Reshaping a nanobody against a MADF domain-containing protein

The target is a MADF domain-containing protein from Cellia: MNDEETLVFIDQIFRRKSLWDRRDDNYKNNTIKGDLWNEIAEVVEHPASLLKDKWSSLQSTYRKYRSNYKRSFVTGSGAEEIAYPTWFAYSAMRFLDSTTESGATQNTYYKDFNYPKLQKL

The starting binder is a nanobody, numbered sequentially along its chain: QVQLVESGGGLVQAGGSLRLSCAASRRTFILLGMAWFRQAPGKEREFVAKIEWISGTTTYGDSVKGRFTISRDKGKNTVYLQMDSLKPEDTAVYYCAATEVFSYGVGAEEFDYWGQGTQVTVSS

Backbone model:
Amino acid sequence: MNDEETLVFIDQIFRRKSLWDRRDDNYKNNTIKGDLWNEIAEVVEHPASLLKDKWSSLQSTYRKYRSNYKRSFVTGSGAEEIAYPTWFAYSAMRFLDSTTESGATQNTYYKDFNYPKLQKL
Amino acid sequence: QVQLVESGGGLVQAGGSLRLSCAASRRTFILLGMAWFRQAPGKEREFVAKIEWISGTTTYGDSVKGRFTISRDKGKNTVYLQMDSLKPEDTAVYYCAATEVFSYGVGAEEFDYWGQGTQVTVSS
């Protein structure tokens, strides 16, 4: 899958909360999730088994970049050399932060606690 | 760094039309959502319309639904706002906004990048 096809695939995952949101009523429902995977497979024209492997790989890669990026915030130095990750899918994967970062935070606030304002230029 | 440049504002009579444009200076595949907001003097910034870049899905504020249309041109890295049946109440500075994330929200806090704004004045 090229980069554009990968972004379409991630969008399809995003639209199906049961595949990524632990708070979704059907998160642990393997029958419903199997049906959702079959829907995505039809849209992106790849076998569901390959797409599940791709999703696992994307999540692993995202966690690596996110971990590295979050460490740059915890320096205490006051330096502004926080480099935003250069991986093309990083921003598209950020919706996952809303399910793991805070129980009090609404899904719409995930970007504030991970990404200080970069727009001072 | 992303820069957003609005154009197409101006003075128009009630019942008229305007088309706003917002060009992004970077690749559109980094930006996943683009929106228009507006702010009249003494009022809070108001959501107007949003388009999801990948899917093309659109969302409209209640006050403009049926009159305004948001669209995109991927080849030009540009979002448009077609404003029809304009009313004096539509008078405001219109801001283009963009985000790098998928989200359900339409609040101003969802958007990382903002243009300078373009004035739209609708005379009665």

All structures and outcomes here come from computational predictions of the binding interface, not from measurements.

The first step puts phenylalanine in place of the binder's Leu32 (CDR1), which rests against target Ala92, and alanine in place of Ser55 (CDR2), which hydrogen-bonds to target Arg15. Does this variant outperform the starting design at binding?

Prediction: No, it underperforms, and no reliable pose emerges. Crowding by the ring or loss of the hydrogen bond could be responsible; the paired substitutions leave this open.

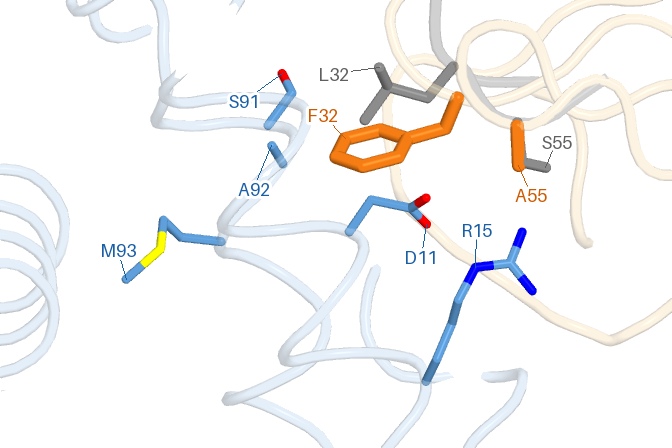
Phe32 and Ala55 overlaid on the earlier pose near target Ala92 and Arg15, with old side chains gray, new ones orange and target residues blue. These views use one predicted model apiece and draw its polar contacts as dashes; a bond that most other predictions lack is treated as absent in the text.

Next comes aspartate in place of Glu109, a CDR3 residue with no consistent target contact. Does this variant hold the target more tightly?

Prediction: Seemingly not; its grip stays similar. The pose shifts, but Asp109 finds no lasting partner either, so side-chain length probably matters little here. Glutamate stays.

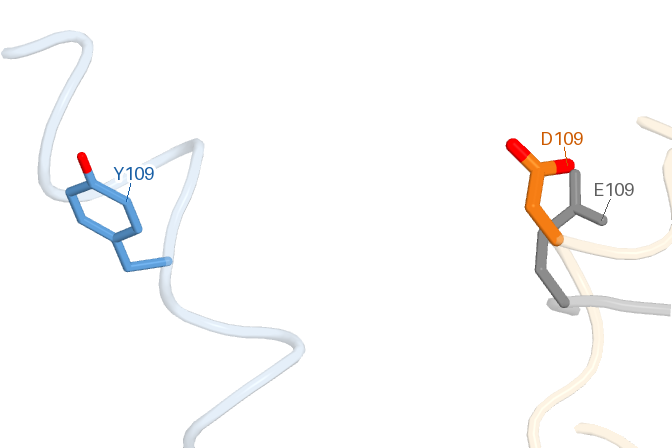
Aspartate in place of binder Glu109, with target Tyr109.

Val101, in CDR3, lies against target Arg94. True or false: aspartate in place of Val101 would cost the binder some binding.

Prediction: True, binding is lost, and the pose becomes uncertain. An acid beside arginine sounds attractive, but valine may be supplying nonpolar packing that a carboxylate cannot replace.

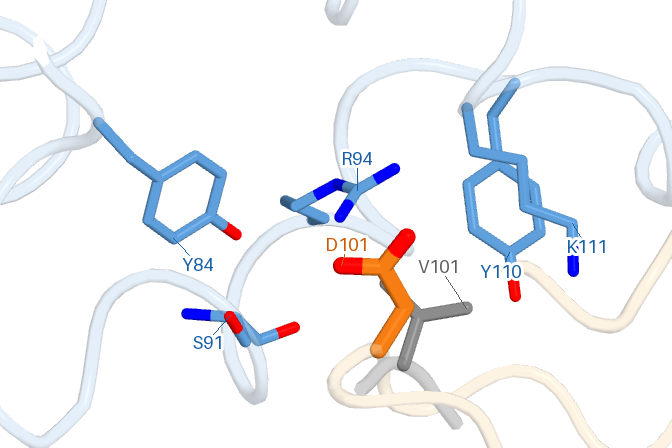
Aspartate in place of Val101, overlaid on the earlier pose near target Ser91 and Arg94.

Its neighbor Phe102 nestles among target Ile10, Asp11, Phe14, Ala92 and Phe95. With valine in place of Phe102, is binding more or less avid?

Prediction: Less avid, with no dependable pose. Valine is probably too small to span this largely hydrophobic patch.

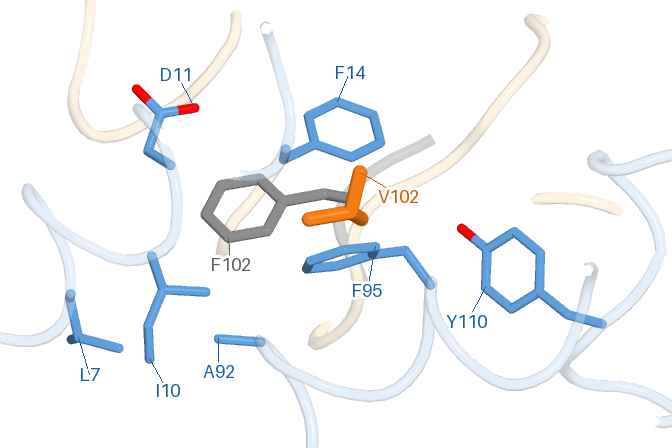
Valine in place of Phe102, overlaid on the earlier pose near target Ile10, Phe14 and Phe95.

Asp112, also in CDR3, only grazes target Arg94 and Lys111. Does threonine in place of Asp112 tend to improve or spoil binding?

Prediction: It tends to improve it, and this becomes the best design so far. The pose shifts and Thr112 makes no regular target contact, so the contacts do not explain the gain.

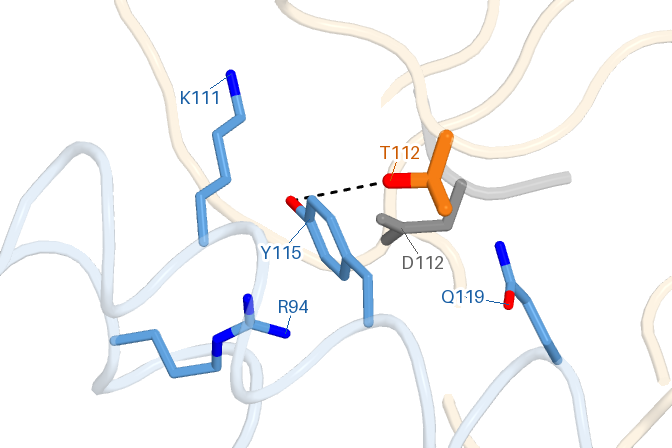
Threonine in place of Asp112, with target Arg94 and Lys111.

Now take tyrosine in place of Ile30 (CDR1), which brushes target Leu7 and Phe88, together with tryptophan in place of Tyr113 (CDR3), which has no stable contact. Weaker or stronger?

Prediction: Stronger, and both are carried forward. In a shifted pose, Tyr30 packs against Leu7 and Phe88, while Trp113 reaches target Leu118. Covering more hydrophobic surface may help, though neither substitution can be credited alone.

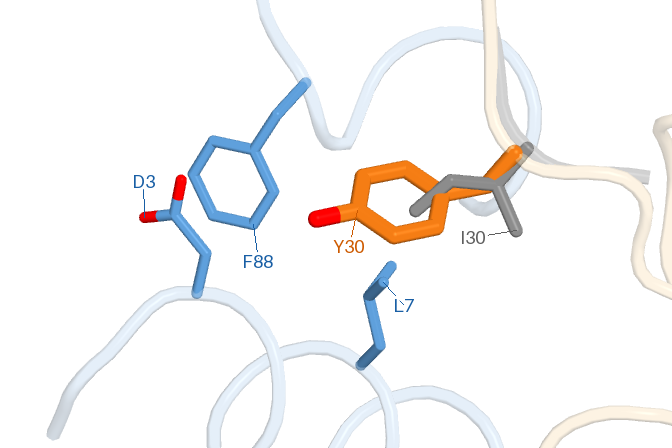
Tyrosine in place of Ile30, with target Leu7 and Phe88.

Ile54, in CDR2, now sits against target Leu7 and Val8. With phenylalanine in place of Ile54, does the binder outperform the best design so far?

Prediction: Yes, it outperforms, and Phe54 is kept. The ring lies against target Glu4 and Leu7. As the binder resettles, its Tyr30 gains target Asp3, its Leu32 gains Leu7, and its Ser55 switches hydrogen-bond partners from Arg15 to Asp11. The broad ring may seat the loops better along this helix.

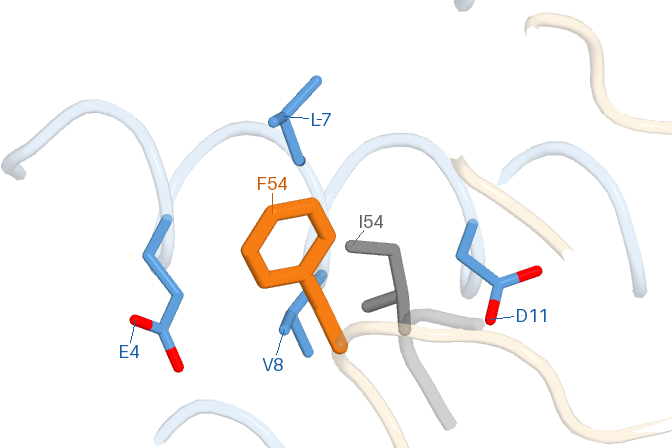
Phenylalanine in place of Ile54, with target Glu4, Leu7 and Val8.

Return to Phe102, still among target Ile10, Asp11, Phe14, Ala92 and Phe95. Does leucine in place of Phe102 give a tighter hold?

Prediction: Seemingly not; the grip loosens, so phenylalanine stays. Leucine keeps Phe14, Ala92 and Phe95 but misses Ile10 and Asp11. The pose moves, parting binder Tyr30 from Asp3 and Phe88, and Leu32 from Leu7. As with valine, hydrophobicity without the ring's reach appears insufficient.

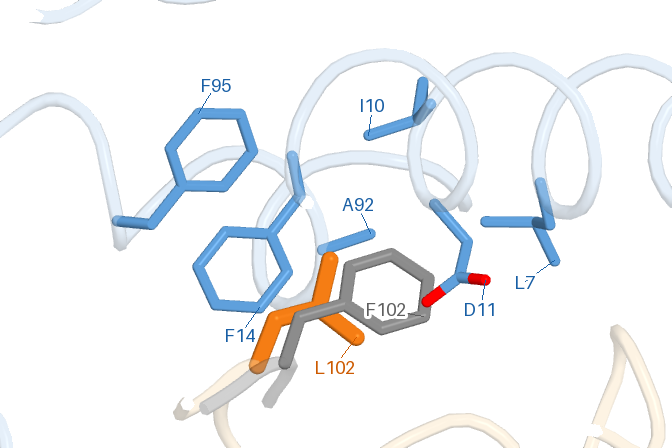
Leucine in place of Phe102, with target Ile10, Asp11, Phe14, Ala92 and Phe95.

Ser103, in CDR3, makes only glancing contact with target Phe14. True or false: lysine in place of Ser103 would cost binding.

Prediction: True, a great deal is lost, and no convincing pose is found. A long, positively charged side chain may be hard to accommodate beside this aromatic surface.

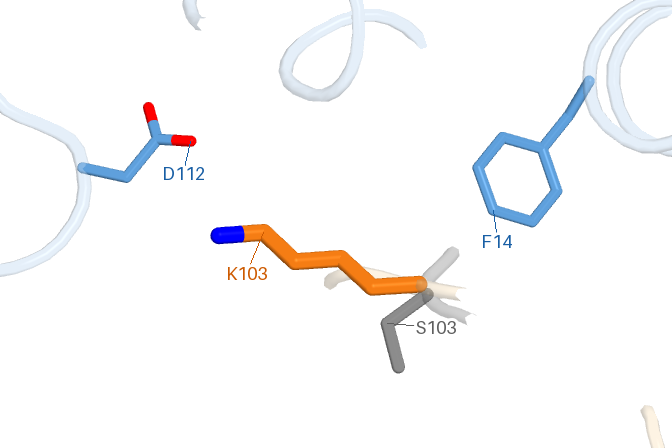
Lysine in place of Ser103, overlaid on the earlier pose near target Phe14 and Asp112.

Glu100, in CDR3, forms a salt bridge with target Arg94 and leans on Ser91 and Leu118. With leucine in place of Glu100, is binding more or less avid?

Prediction: Far less avid, and the binder cannot be placed reliably. Leucine cannot pair with arginine's charge, which suggests that the salt bridge is an important anchor.

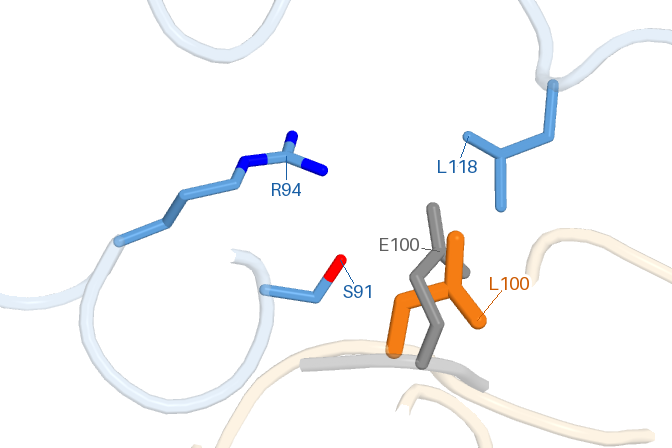
Leucine in place of Glu100, overlaid on the earlier pose near target Ser91, Arg94 and Leu118.

Tyr104, in CDR3, hydrogen-bonds to the backbone of target Phe14 and packs against Phe14, Arg15, Lys17 and Trp20. Does phenylalanine in place of Tyr104 improve or spoil binding?

Prediction: It spoils it badly. The ring still meets Phe14, Lys17 and Trp20, but the hydrogen bond and the Arg15 contact vanish. The pose shifts, and binder Leu32, Ser55 and Thr57 lose their links to Leu7, Asp11 and Arg15, respectively. Only a hydroxyl has been removed, so its bond probably helps hold the whole arrangement in register.

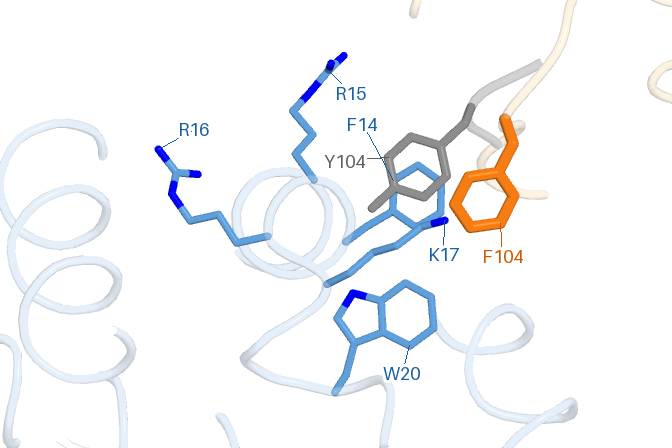
Phenylalanine in place of Tyr104, with target Phe14, Arg15, Lys17 and Trp20.

Ser55 is hydrogen-bonded to target Asp11. Weaker or stronger: the binder with asparagine in place of Ser55?

Prediction: Much weaker, with no trustworthy pose. Asparagine can also donate hydrogen bonds, but its larger amide may not fit where a short hydroxyl does. The earlier alanine variant is consistent with a need for serine, though it carried another substitution.

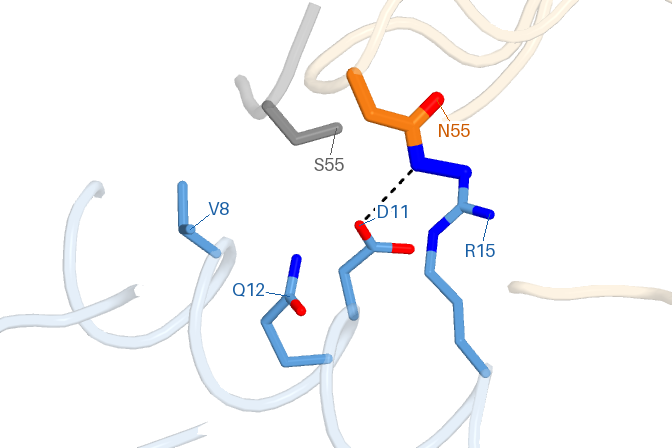
Asparagine in place of Ser55, overlaid on the earlier pose near target Asp11 and Arg15.

Thr28, in CDR1, just skims target Leu121. With leucine in place of Thr28, does the binder outperform the best design so far?

Prediction: No, it underperforms. Leu28 finds no steady partner. In the altered pose binder Phe29 gains target Phe88, but Tyr30 loses Asp3, Leu7 and Phe88, so the substitution may unsettle the loop.

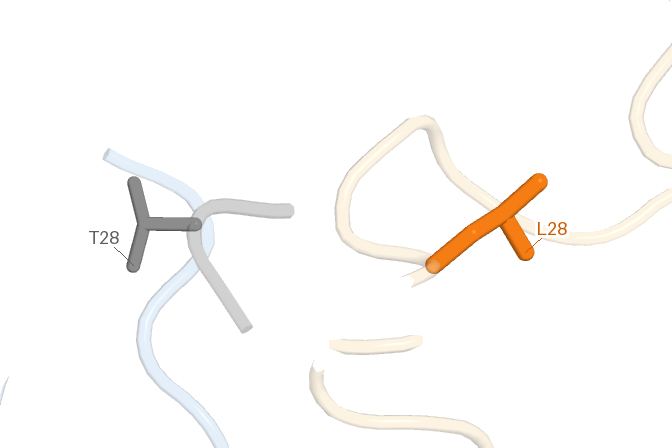
Leucine in place of Thr28, with the old binder overlaid on the new pose and no target residue close enough to draw.

Consider Ser103 again, at the fringe of target Phe14. Does isoleucine in place of Ser103 tighten the hold?

Prediction: Seemingly not; the grip stays similar, and serine is retained. Isoleucine also only grazes Phe14, while a shift breaks the contacts of binder Tyr30 with Asp3, Leu32 with Leu7, and Ser55 with Asp11. Some bulk seems tolerable, so lysine's trouble was more likely its charge or length.

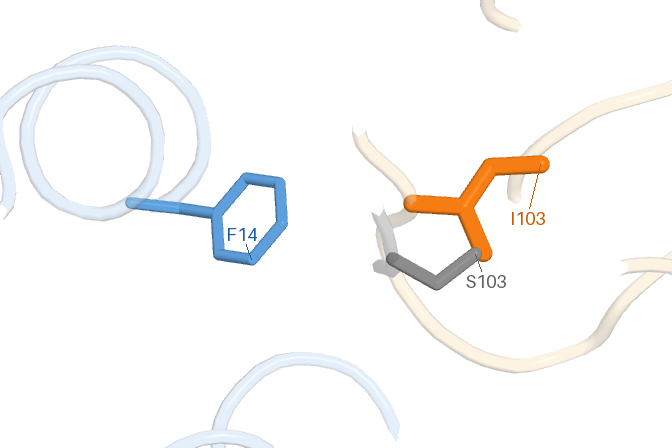
Isoleucine in place of Ser103, with target Phe14.

Tyr30 rests on target Asp3, Leu7 and Phe88. True or false: isoleucine in place of Tyr30, restoring the starting residue, would cost binding.

Prediction: False; it gains binding and becomes the best design so far. Ile30 keeps only Phe88, but the pose adjusts and binder Phe29 meets target Tyr84. A smaller residue may let the loop settle better. The earlier paired gain may therefore have come from Trp113, although position 54 has changed since.

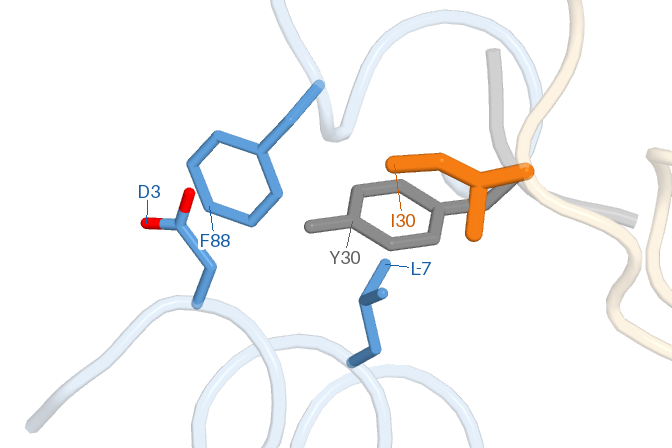
Isoleucine in place of Tyr30, with target Asp3, Leu7 and Phe88.

In this design, Phe102 contacts target Ile10, Asp11, Phe14 and Ala92. With leucine in place of Phe102 here, is binding more or less avid?

Prediction: Far less avid, and no credible pose remains, so phenylalanine stays. Once again, a smaller aliphatic side chain seems unable to fill the ring's space.

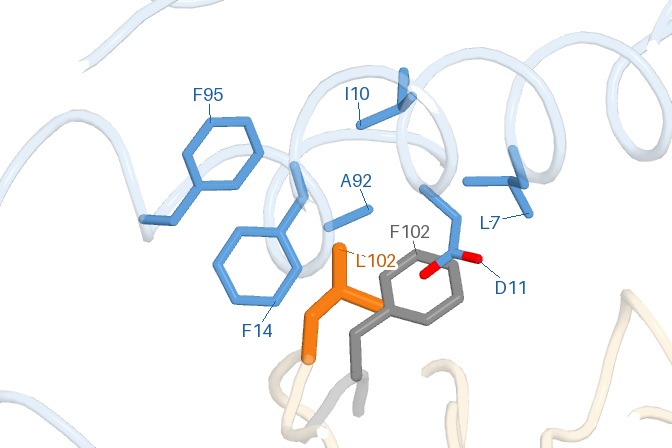
Leucine in place of Phe102, with target Ile10, Asp11, Phe14 and Ala92.

The best design overall carries Phe54, Thr112 and Trp113. It has a confidently modelled interface and is predicted to bind far better than the start: QVQLVESGGGLVQAGGSLRLSCAASRRTFILLGMAWFRQAPGKEREFVAKIEWFSGTTTYGDSVKGRFTISRDKGKNTVYLQMDSLKPEDTAVYYCAATEVFSYGVGAEEFTWWGQGTQVTVSS

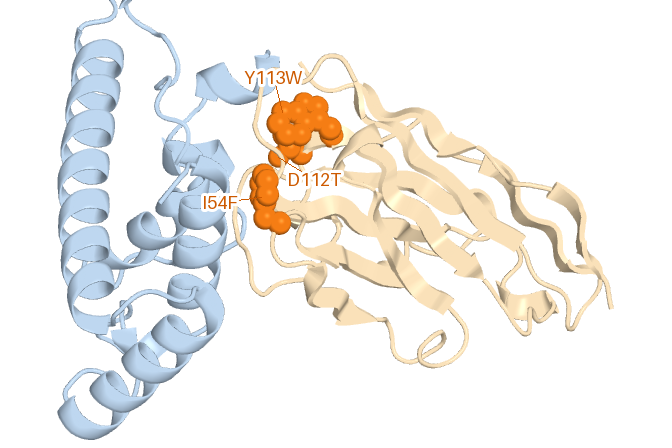
The final complex, with the target pale blue, the binder pale orange and the side chains that differ from the start as orange spheres.

What, then, does this target want? The predictions favor a CDR3 with an acid at binder position 100 to pair with target Arg94, valine at 101 against Ser91 and Arg94, phenylalanine at 102 over Ile10, Phe14 and Ala92, and tyrosine at 104 to reach the Phe14 backbone.

Around that core, they favor phenylalanine at binder position 54 against target Glu4 and Leu7, a small serine at 55, and hydrophobic CDR1 residues: Phe29 on Tyr84 and Leu118, Ile30 on Phe88, and Leu32 on Leu7 and Ala92. Framework Lys74 adds a modelled salt bridge to target Glu4. Thr112 and, less certainly, Trp113 are also favored, though neither shows a steady contact in the final model.

The predictions argue against shrinking the binder's Phe102, removing the charge of Glu100 or the hydroxyl of Tyr104, and introducing aspartate at 101, lysine at 103, asparagine at 55 or leucine at 28.